Designing a minibinder against a Streptomycetaceae transcriptional regulator

The surface covered by the binder is made up of two helical stretches of the target, a transcriptional regulator from Streptomycetaceae, and the arginine-rich loop leading into the first. It has a hydrophobic middle and a charged, polar rim.

Target sequence: MSPYAARASTSSAQPSARRRPGGKREIIGAVALQGATELAVAVRAATAAADGPRARVTALARGYLDFAERNPAVYDALFQLDGGLAYAQEDTPEPLKDAFAALLESLGEVARDGVDQGMFTEVFWACLHGLATLTRAGRLPPEDTERRVQLLVDRLAVV

The starting binder, with three helices and 86 residues: SFEWLVDLYQKFYAKFLLRLMEEARKNKNAGMIKVFREMLEEEEEEYEEVLEELEEADEEDREEYEEDAEDIALLIRFLKEGLSKV

Backbone model:
């Protein structure tokens, strides 16, 4: 069972006691699902051009950070705001599962034998998420992003 | 007060929605624009359903349905405005 995915969830049970956030939350959720699809495409496109497992992970990191930089509102809908989606559950929508799978495809190649590849992917993703969010918040100089990516790959992608 | 907190959330949400649509327009993101069009259709359907409920509601329920209709209409207006710039 994968802990890495989510689904849309709006108002749940009683129509007569309706909460009006359903429409707003549904839009955030729909944007997040489309964003997950686009993230998966971006990551796979970046890694398809790379030659070798280390190069694919480097391309993955660059593609991820570029996606977050070019799509800050979509990124917020996907990872920072409540769109009513189920994450890391059995009923997580497929686009969210596939976005994680896109990361795992390359990161699994550089996980050591015997290591939980999913857990390793989560840790690497958490690092990328921190780099994306801290840089956007002005807490990390953006001109050093490539140096940080290389350090991350050097220390975590043991090939 | 609680009411100004609700108003603040509405303004934040409206600004965020406009950010999303502007980003999609600037990036020429046809897929995301399609999501907004689909959501507009869904909200328009929800609006009609709420109006039907309002027509059948007794007096004790009317205020809630009227508030729902106003919220949906505002969201429809923002979606239409954002999409008109595409």
């Amino acid at each position: 069972m994968s802990p890495y995915a989510a689904r849309a969830s709006t108002s749940s049970a009683q129509p007569s006691a309706r909460r009006r956030p359903g429409g707003k939350r549904e839009i955030i959720g729909a944007v997040a699902l489309q964003g997950a699809t686009e993230l998966a495409v971006a990551v796979r496109a970046a890694t398809a051009a790379a030659d070798g497992p280390r190069a694919r992970v480097t391309a993955l990191a660059r593609g991820y950070l570029d996606f977050a930089e070019r799509n800050p509102a979509v990124y917020d809908a996907l990872f920072q705001l409540d769109g009513g989606l189920a994450y890391a559950q059995e009923d997580t929508p497929e686009p969210l599962k596939d976005a994680f799978a896109a990361l795992l495809e390359s990161l699994g190649e550089v996980a050591r034998d015997g290591v939980d590849q999913g857990m390793f992917t989560e840790v690497f993703w958490a690092c990328l998420h921190g780099l994306a969010t801290l840089t956007r918040a002005g807490r990390l100089p953006p001109e050093d992003t490539e140096r940080r990516v290389q350090l991350l790959v050097d220390r975590l992608a043991v090939v | 007060s609680f009411e100004w907190l609700v108003d603040l959330y509405q303004k934040f949400y409206a600004k965020f929605l406009l950010r999303l649509m502007e980003e999609a327009r600037k990036n020429k993101n046809a897929g995301m624009i399609k999501v907004f069009r689909e959501m507009l259709e869904e909200e328009e359907e929800e609006y009609e359903e709420v109006l039907e409920e309002l027509e059948e509601a007794d007096e004790e329920d009317r205020e809630e349905y009227e508030e729902d209709a106003e919220d949906i209409a505002l969201l429809i207006r923002f979606l239409k405005e954002g999409l008109s710039k595409v």

All structures and binding outcomes here come from computation, and none was measured. Each candidate was built on, and compared with, the best design so far, called the reference.

1. R19M made predicted binding much weaker. In helix 1 of the binder, R19 had rested against target A73 and formed a salt bridge with target D76, whereas methionine only grazed A73. The bridge was probably worth more than any relief from removing a positive charge near target R136.

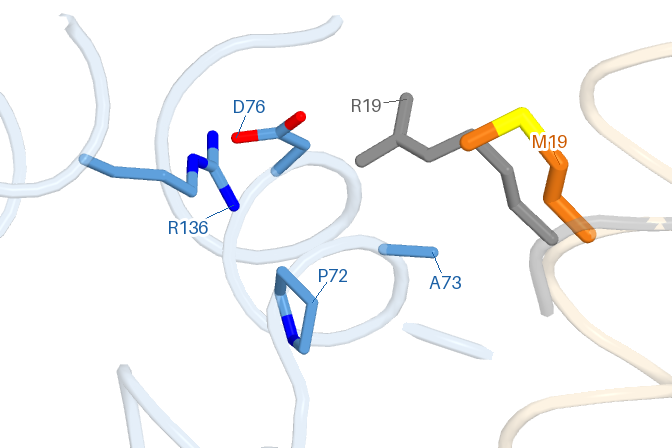
R19M near target P72, A73, D76 and R136, with the old side chain in gray, the new one in orange and target residues in blue. The close-ups each come from a single predicted structure, whose polar contacts are dashed; a bond that most other predictions lack is treated as absent in the text.

2. L20M, E23Q and E46L together were predicted to be severely damaging, and the binder could not be placed reliably. Its L20 had sat against target V31, A73 and V74, its E23 had hydrogen-bonded to the backbone of A73 and V74, and its E46 had paired with target R18 and R20. Glutamine is a poorer acceptor than glutamate and leucine cannot form salt bridges, but no single change could be blamed.

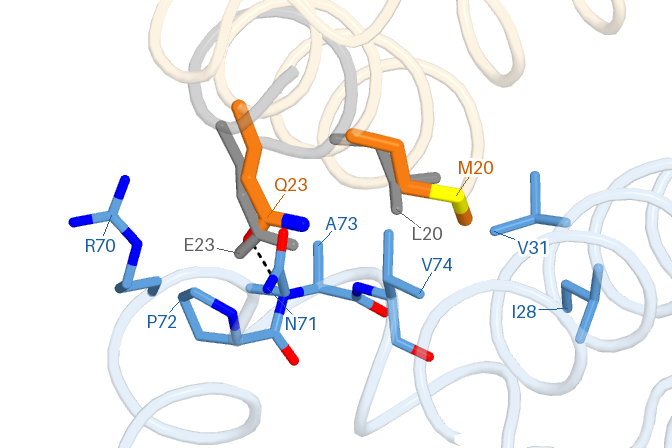
E23Q and L20M with target I28, V31 and R70 through V74.

3. F16M was predicted to be neutral, so the reference stayed. The helix 1 phenylalanine had covered target I28, A73, D76, A77 and L81, while methionine kept only L81. Elsewhere, binder V35 reached target V31 and binder E64 reached target R18, which lost its bridge to binder E46. The gains may have offset the losses.

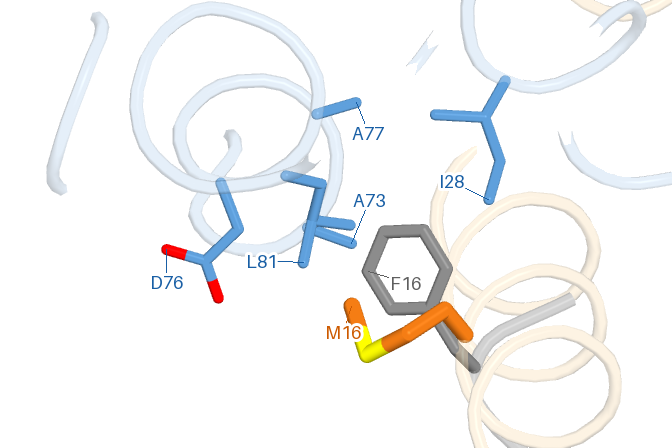
F16M with target I28, A73, D76, A77 and L81.

4. With M32E, predicted binding was far weaker, and no dependable pose emerged. Binder M32, in helix 2, had lain against target V31, Q34 and V74. Burying a carboxylate beside two valines is costly, and the nearby target E38 may have added repulsion.

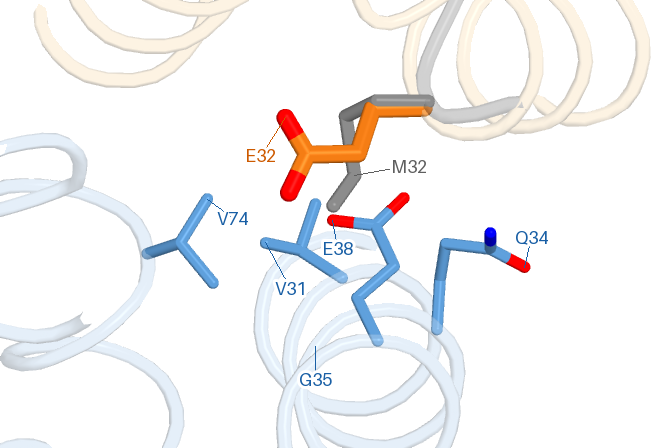
M32E, laid onto the earlier pose, with target V31, Q34, G35, E38 and V74.

5. E64R was predicted to be tolerated, without a gain. This helix 3 glutamate had only brushed target S16, A17 and R18. Arginine settled against S16, while binder E46 lost its bridge to R18. That a charge reversal mattered so little suggested a peripheral position.

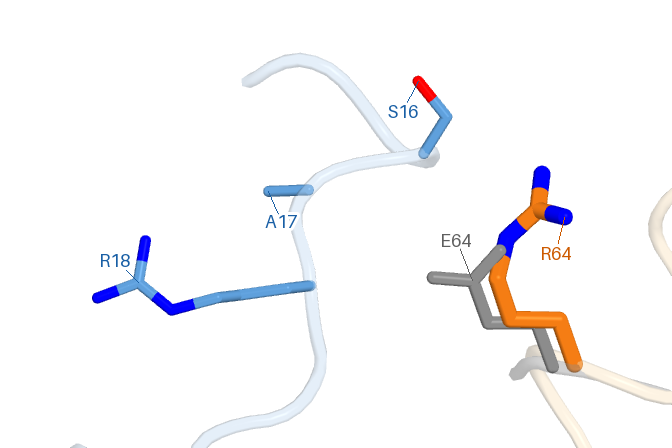
E64R with target S16, A17 and R18.

6. M39N gave stronger predicted binding and became the reference. The helix 2 methionine had touched target E26, I27 and A30, and asparagine touched only I27. Binder A14 and V35 gained contacts with target K24 and V31, respectively, although the bridge from binder E46 to target R18 was lost. A short polar side chain may have let the neighboring residues seat better.

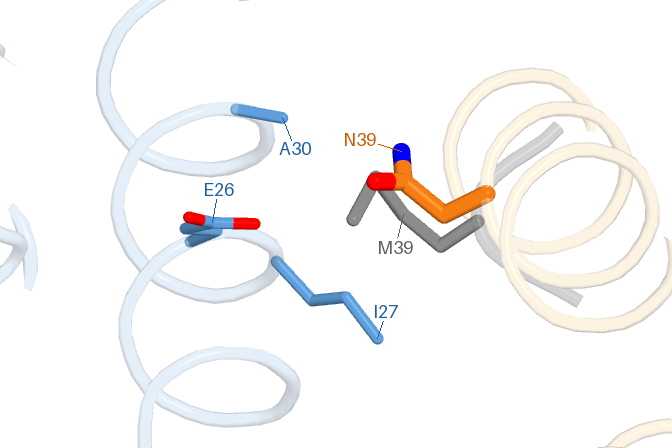
M39N with target E26, I27 and A30.

7. M32I was predicted to be advantageous and was carried forward with N39. Isoleucine kept the same target partners, V31, Q34 and V74, and binder D68 gained a contact with target P15. Unlike glutamate, isoleucine preserved the hydrophobic character of the site. Its edge over methionine may have come from being less flexible, since the local contacts did not distinguish them.

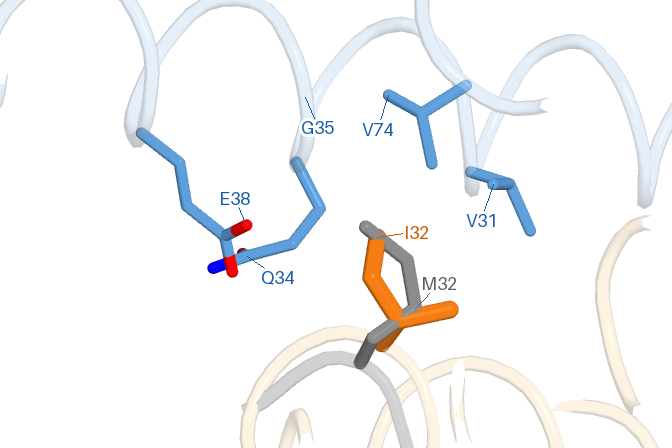
M32I with target V31, Q34, G35, E38 and V74.

8. I72Y left predicted binding about the same and was not kept. In helix 3, isoleucine had only just reached target R20, and tyrosine found no lasting partner. There was apparently little here for a larger ring to grip.

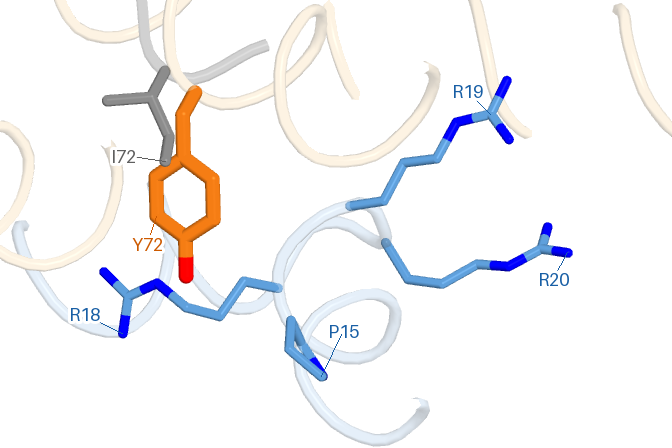
I72Y with target P15, R18, R19 and R20.

9. The prediction for D68T was neutral, leaving the reference in place. The helix 3 aspartate had leaned on target P15, whereas threonine made only glancing contact with P15, S16 and R20. Neither that packing nor the negative charge seemed essential.

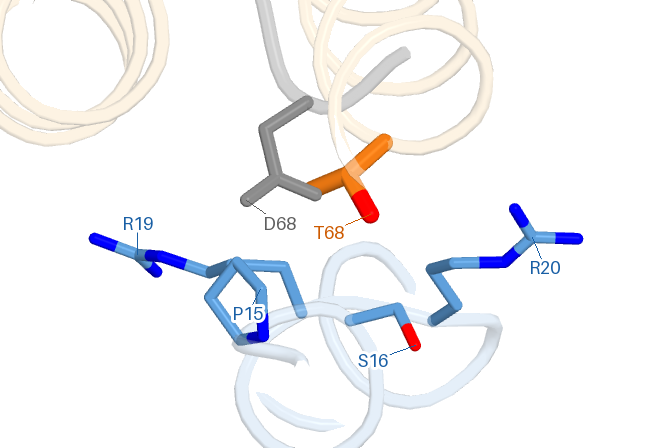
D68T with target P15, S16, R19 and R20.

10. N39L, E43N and E60D were jointly predicted to be deleterious. Binder L39 still touched target I27, but N43 gave up the glutamate's salt bridge with target R20 and merely skimmed P21 and G22. Binder position 60 had no steady contact either way. The pose shifted, separating binder Y13 from target R25 and the D82 backbone, and binder A14 from target K24. The lost bridge or the return of a hydrophobic residue at 39 could have been responsible.

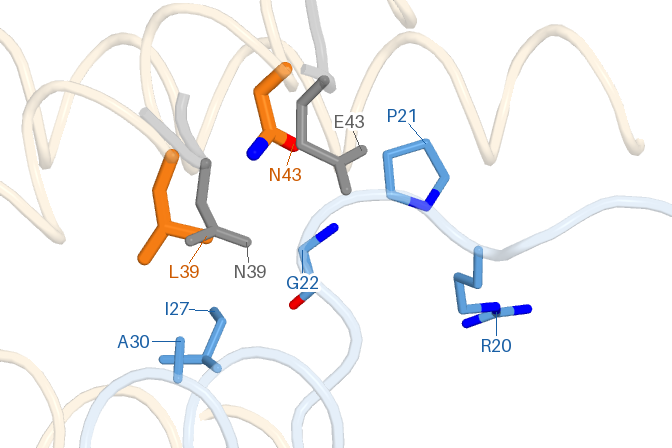
N39L and E43N with target R20, P21, G22, I27 and A30.

11. F16M, now in a binder carrying N39 and I32, made predicted binding stronger and joined the reference. This time methionine retained all of the ring's target partners: I28, A73, D76, A77 and L81. Binder L20 also reached target I28 and A77, while binder I32 lost target V74 and binder D68 lost target P15. The flexible side chain may have made room for L20. The contrast with candidate 3 suggested that its value depended on the changes in helix 2.

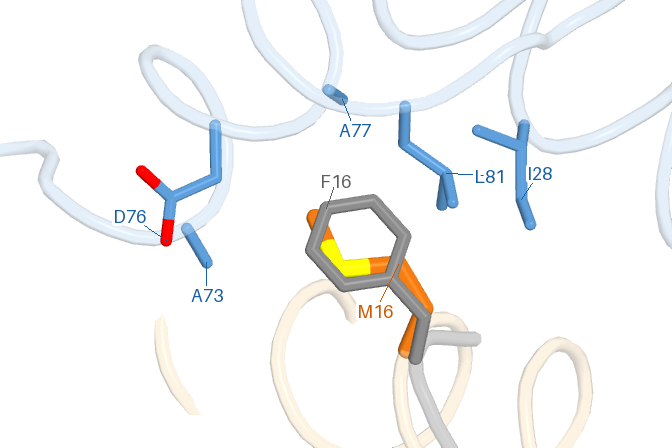
F16M with target I28, A73, D76, A77 and L81.

12. K15Q was predicted to be neutral and was set aside. Neither side chain at this helix 1 position made steady contact with the target, which probably explained the indifference. A salt bridge between binder D68 and target R18 disappeared without evident cost.

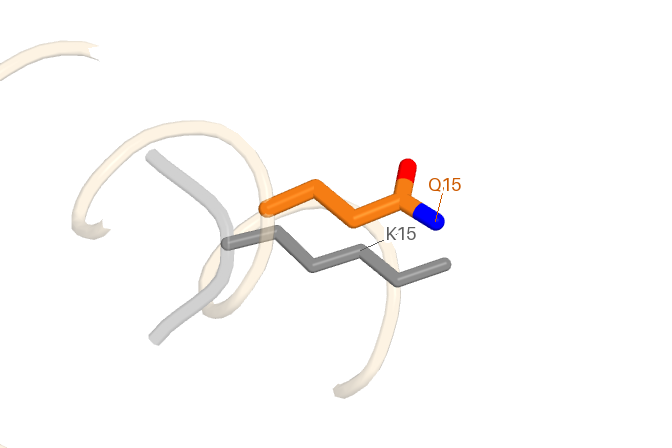
K15Q, with no target residue close enough to be drawn.

13. For D61M, predicted binding was essentially unchanged, as was the reference. This helix 3 position traded a faint contact with target T10 for one with target A13, and binder D68 again lost its bridge to target R18. Methionine seemed to find no pocket to fill.

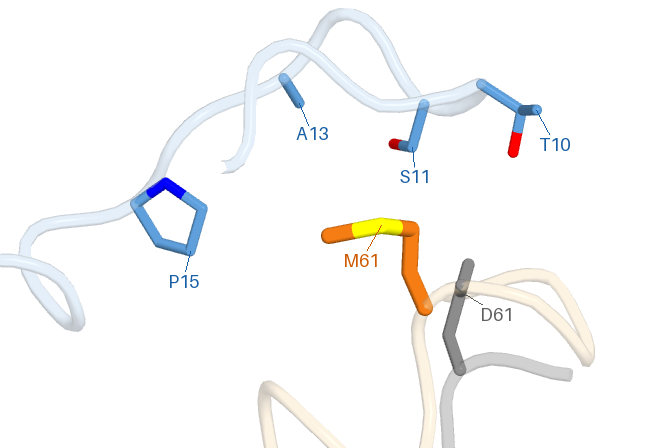
D61M with target T10, S11, A13 and P15.

14. The combination of V6K, Y9E and Y13Q was predicted to be beneficial, and all three entered the reference. Along helix 1, positions 6 and 9 had no steady target contact before or after. Binder Q13 kept the tyrosine's partners, target K24, R25 and I28, and binder Q10 gained packing against K24. Polar, helix-friendly residues may have suited this exposed stretch, but their individual contributions were not separated.

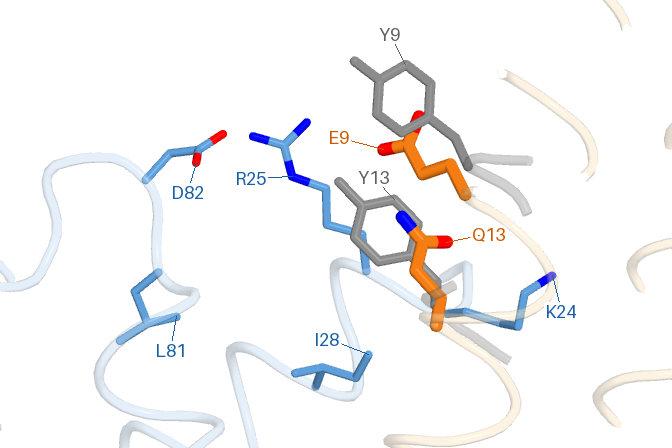
Y13Q and Y9E with target K24, R25, I28, L81 and D82.

15. E60I was predicted to be tolerated but offered no advantage, so it was dropped. Neither glutamate nor isoleucine engaged the target consistently from this helix 3 position, so the added hydrophobic surface presumably went unused.

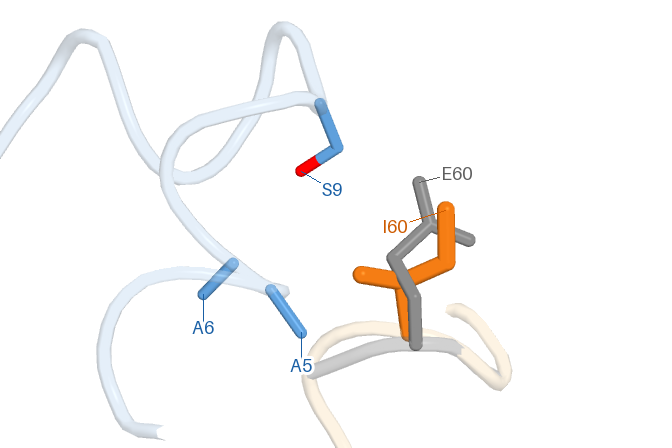
E60I, with the old binder laid onto the new pose, near target A5, A6 and S9.

16. Predicted binding became much weaker with V35F. The helix 2 valine had fitted against target A30, V31 and Q34. Phenylalanine kept the first two but lost Q34, and binder Q10 lost its packing on target K24. The ring was probably too bulky for such a close approach between helices.

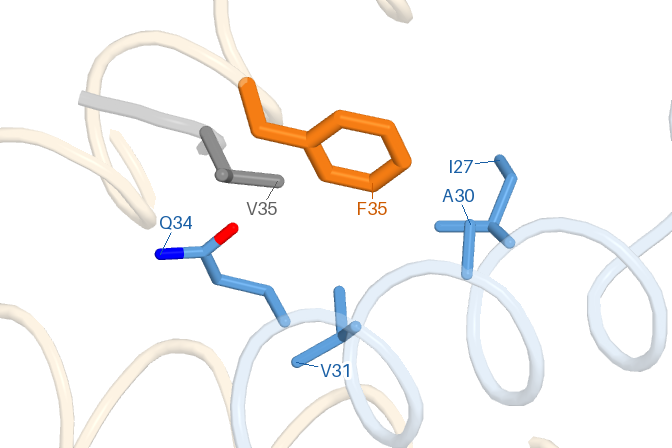
V35F with target I27, A30, V31 and Q34.

17. L17F, E23P and F36W together were predicted to be highly deleterious, leaving no trustworthy pose. Binder L17 had nestled against target K24, I27 and I28, and binder F36 against target I27 and V31, so larger rings may have crowded the center. Proline at 23 removed the carboxylate that had bound the target backbone at A73 and V74, and could also have bent helix 1. Any of the three might have caused the loss.

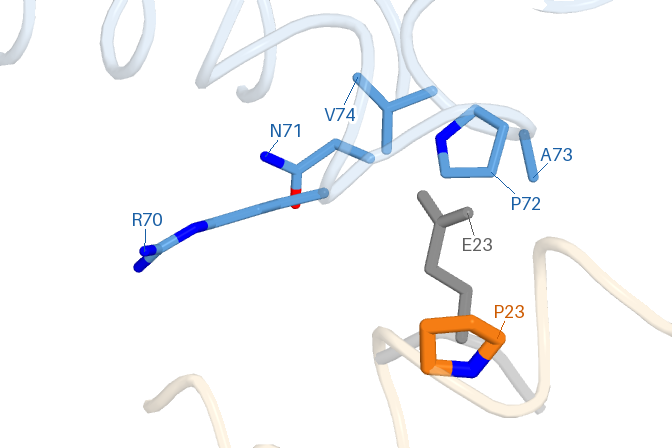
E23P, laid onto the earlier pose, with target R70, N71, P72, A73 and V74.

The best design overall was candidate 14, carrying V6K, Y9E, Y13Q, F16M, M32I and M39N. Its predicted binding was far stronger than that of the starting binder, and its interface was modelled with confidence.

Final sequence: SFEWLKDLEQKFQAKMLLRLMEEARKNKNAGIIKVFRENLEEEEEEYEEVLEELEEADEEDREEYEEDAEDIALLIRFLKEGLSKV

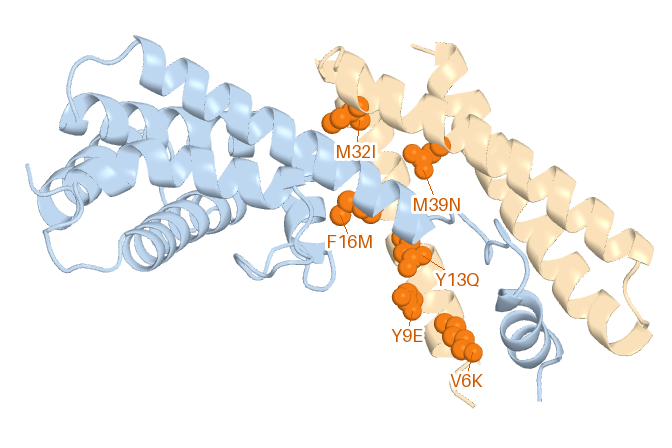
The final complex, with the target in pale blue, the binder in pale orange and side chains that differ from the start as orange spheres.

For this target, the predictions favor closely fitted hydrophobic side chains over its I27, I28, V31, A73, V74 and A77. Binder L17, L20 and F36 supplied much of that cover, along with a compact valine at 35, isoleucine at 32 and methionine at 16, which helped only after helix 2 had changed. A short polar asparagine was preferred at 39, and K6, E9 and Q13 were favored as a set.

At the rim, the predictions favor a positive side chain at binder position 19 to pair with target D76. They also support keeping binder E23 against the target backbone at A73 and V74, although it was only ever changed alongside other residues. Binder Q10, N27 and N29 hydrogen-bonded to target K24, N71 and E38, respectively, but were never varied. The changes to avoid are a negative charge at binder 32, a bulky ring at 35 and loss of the salt bridge at 19, while single changes at 15, 60, 61, 64, 68 and 72 made little predicted difference.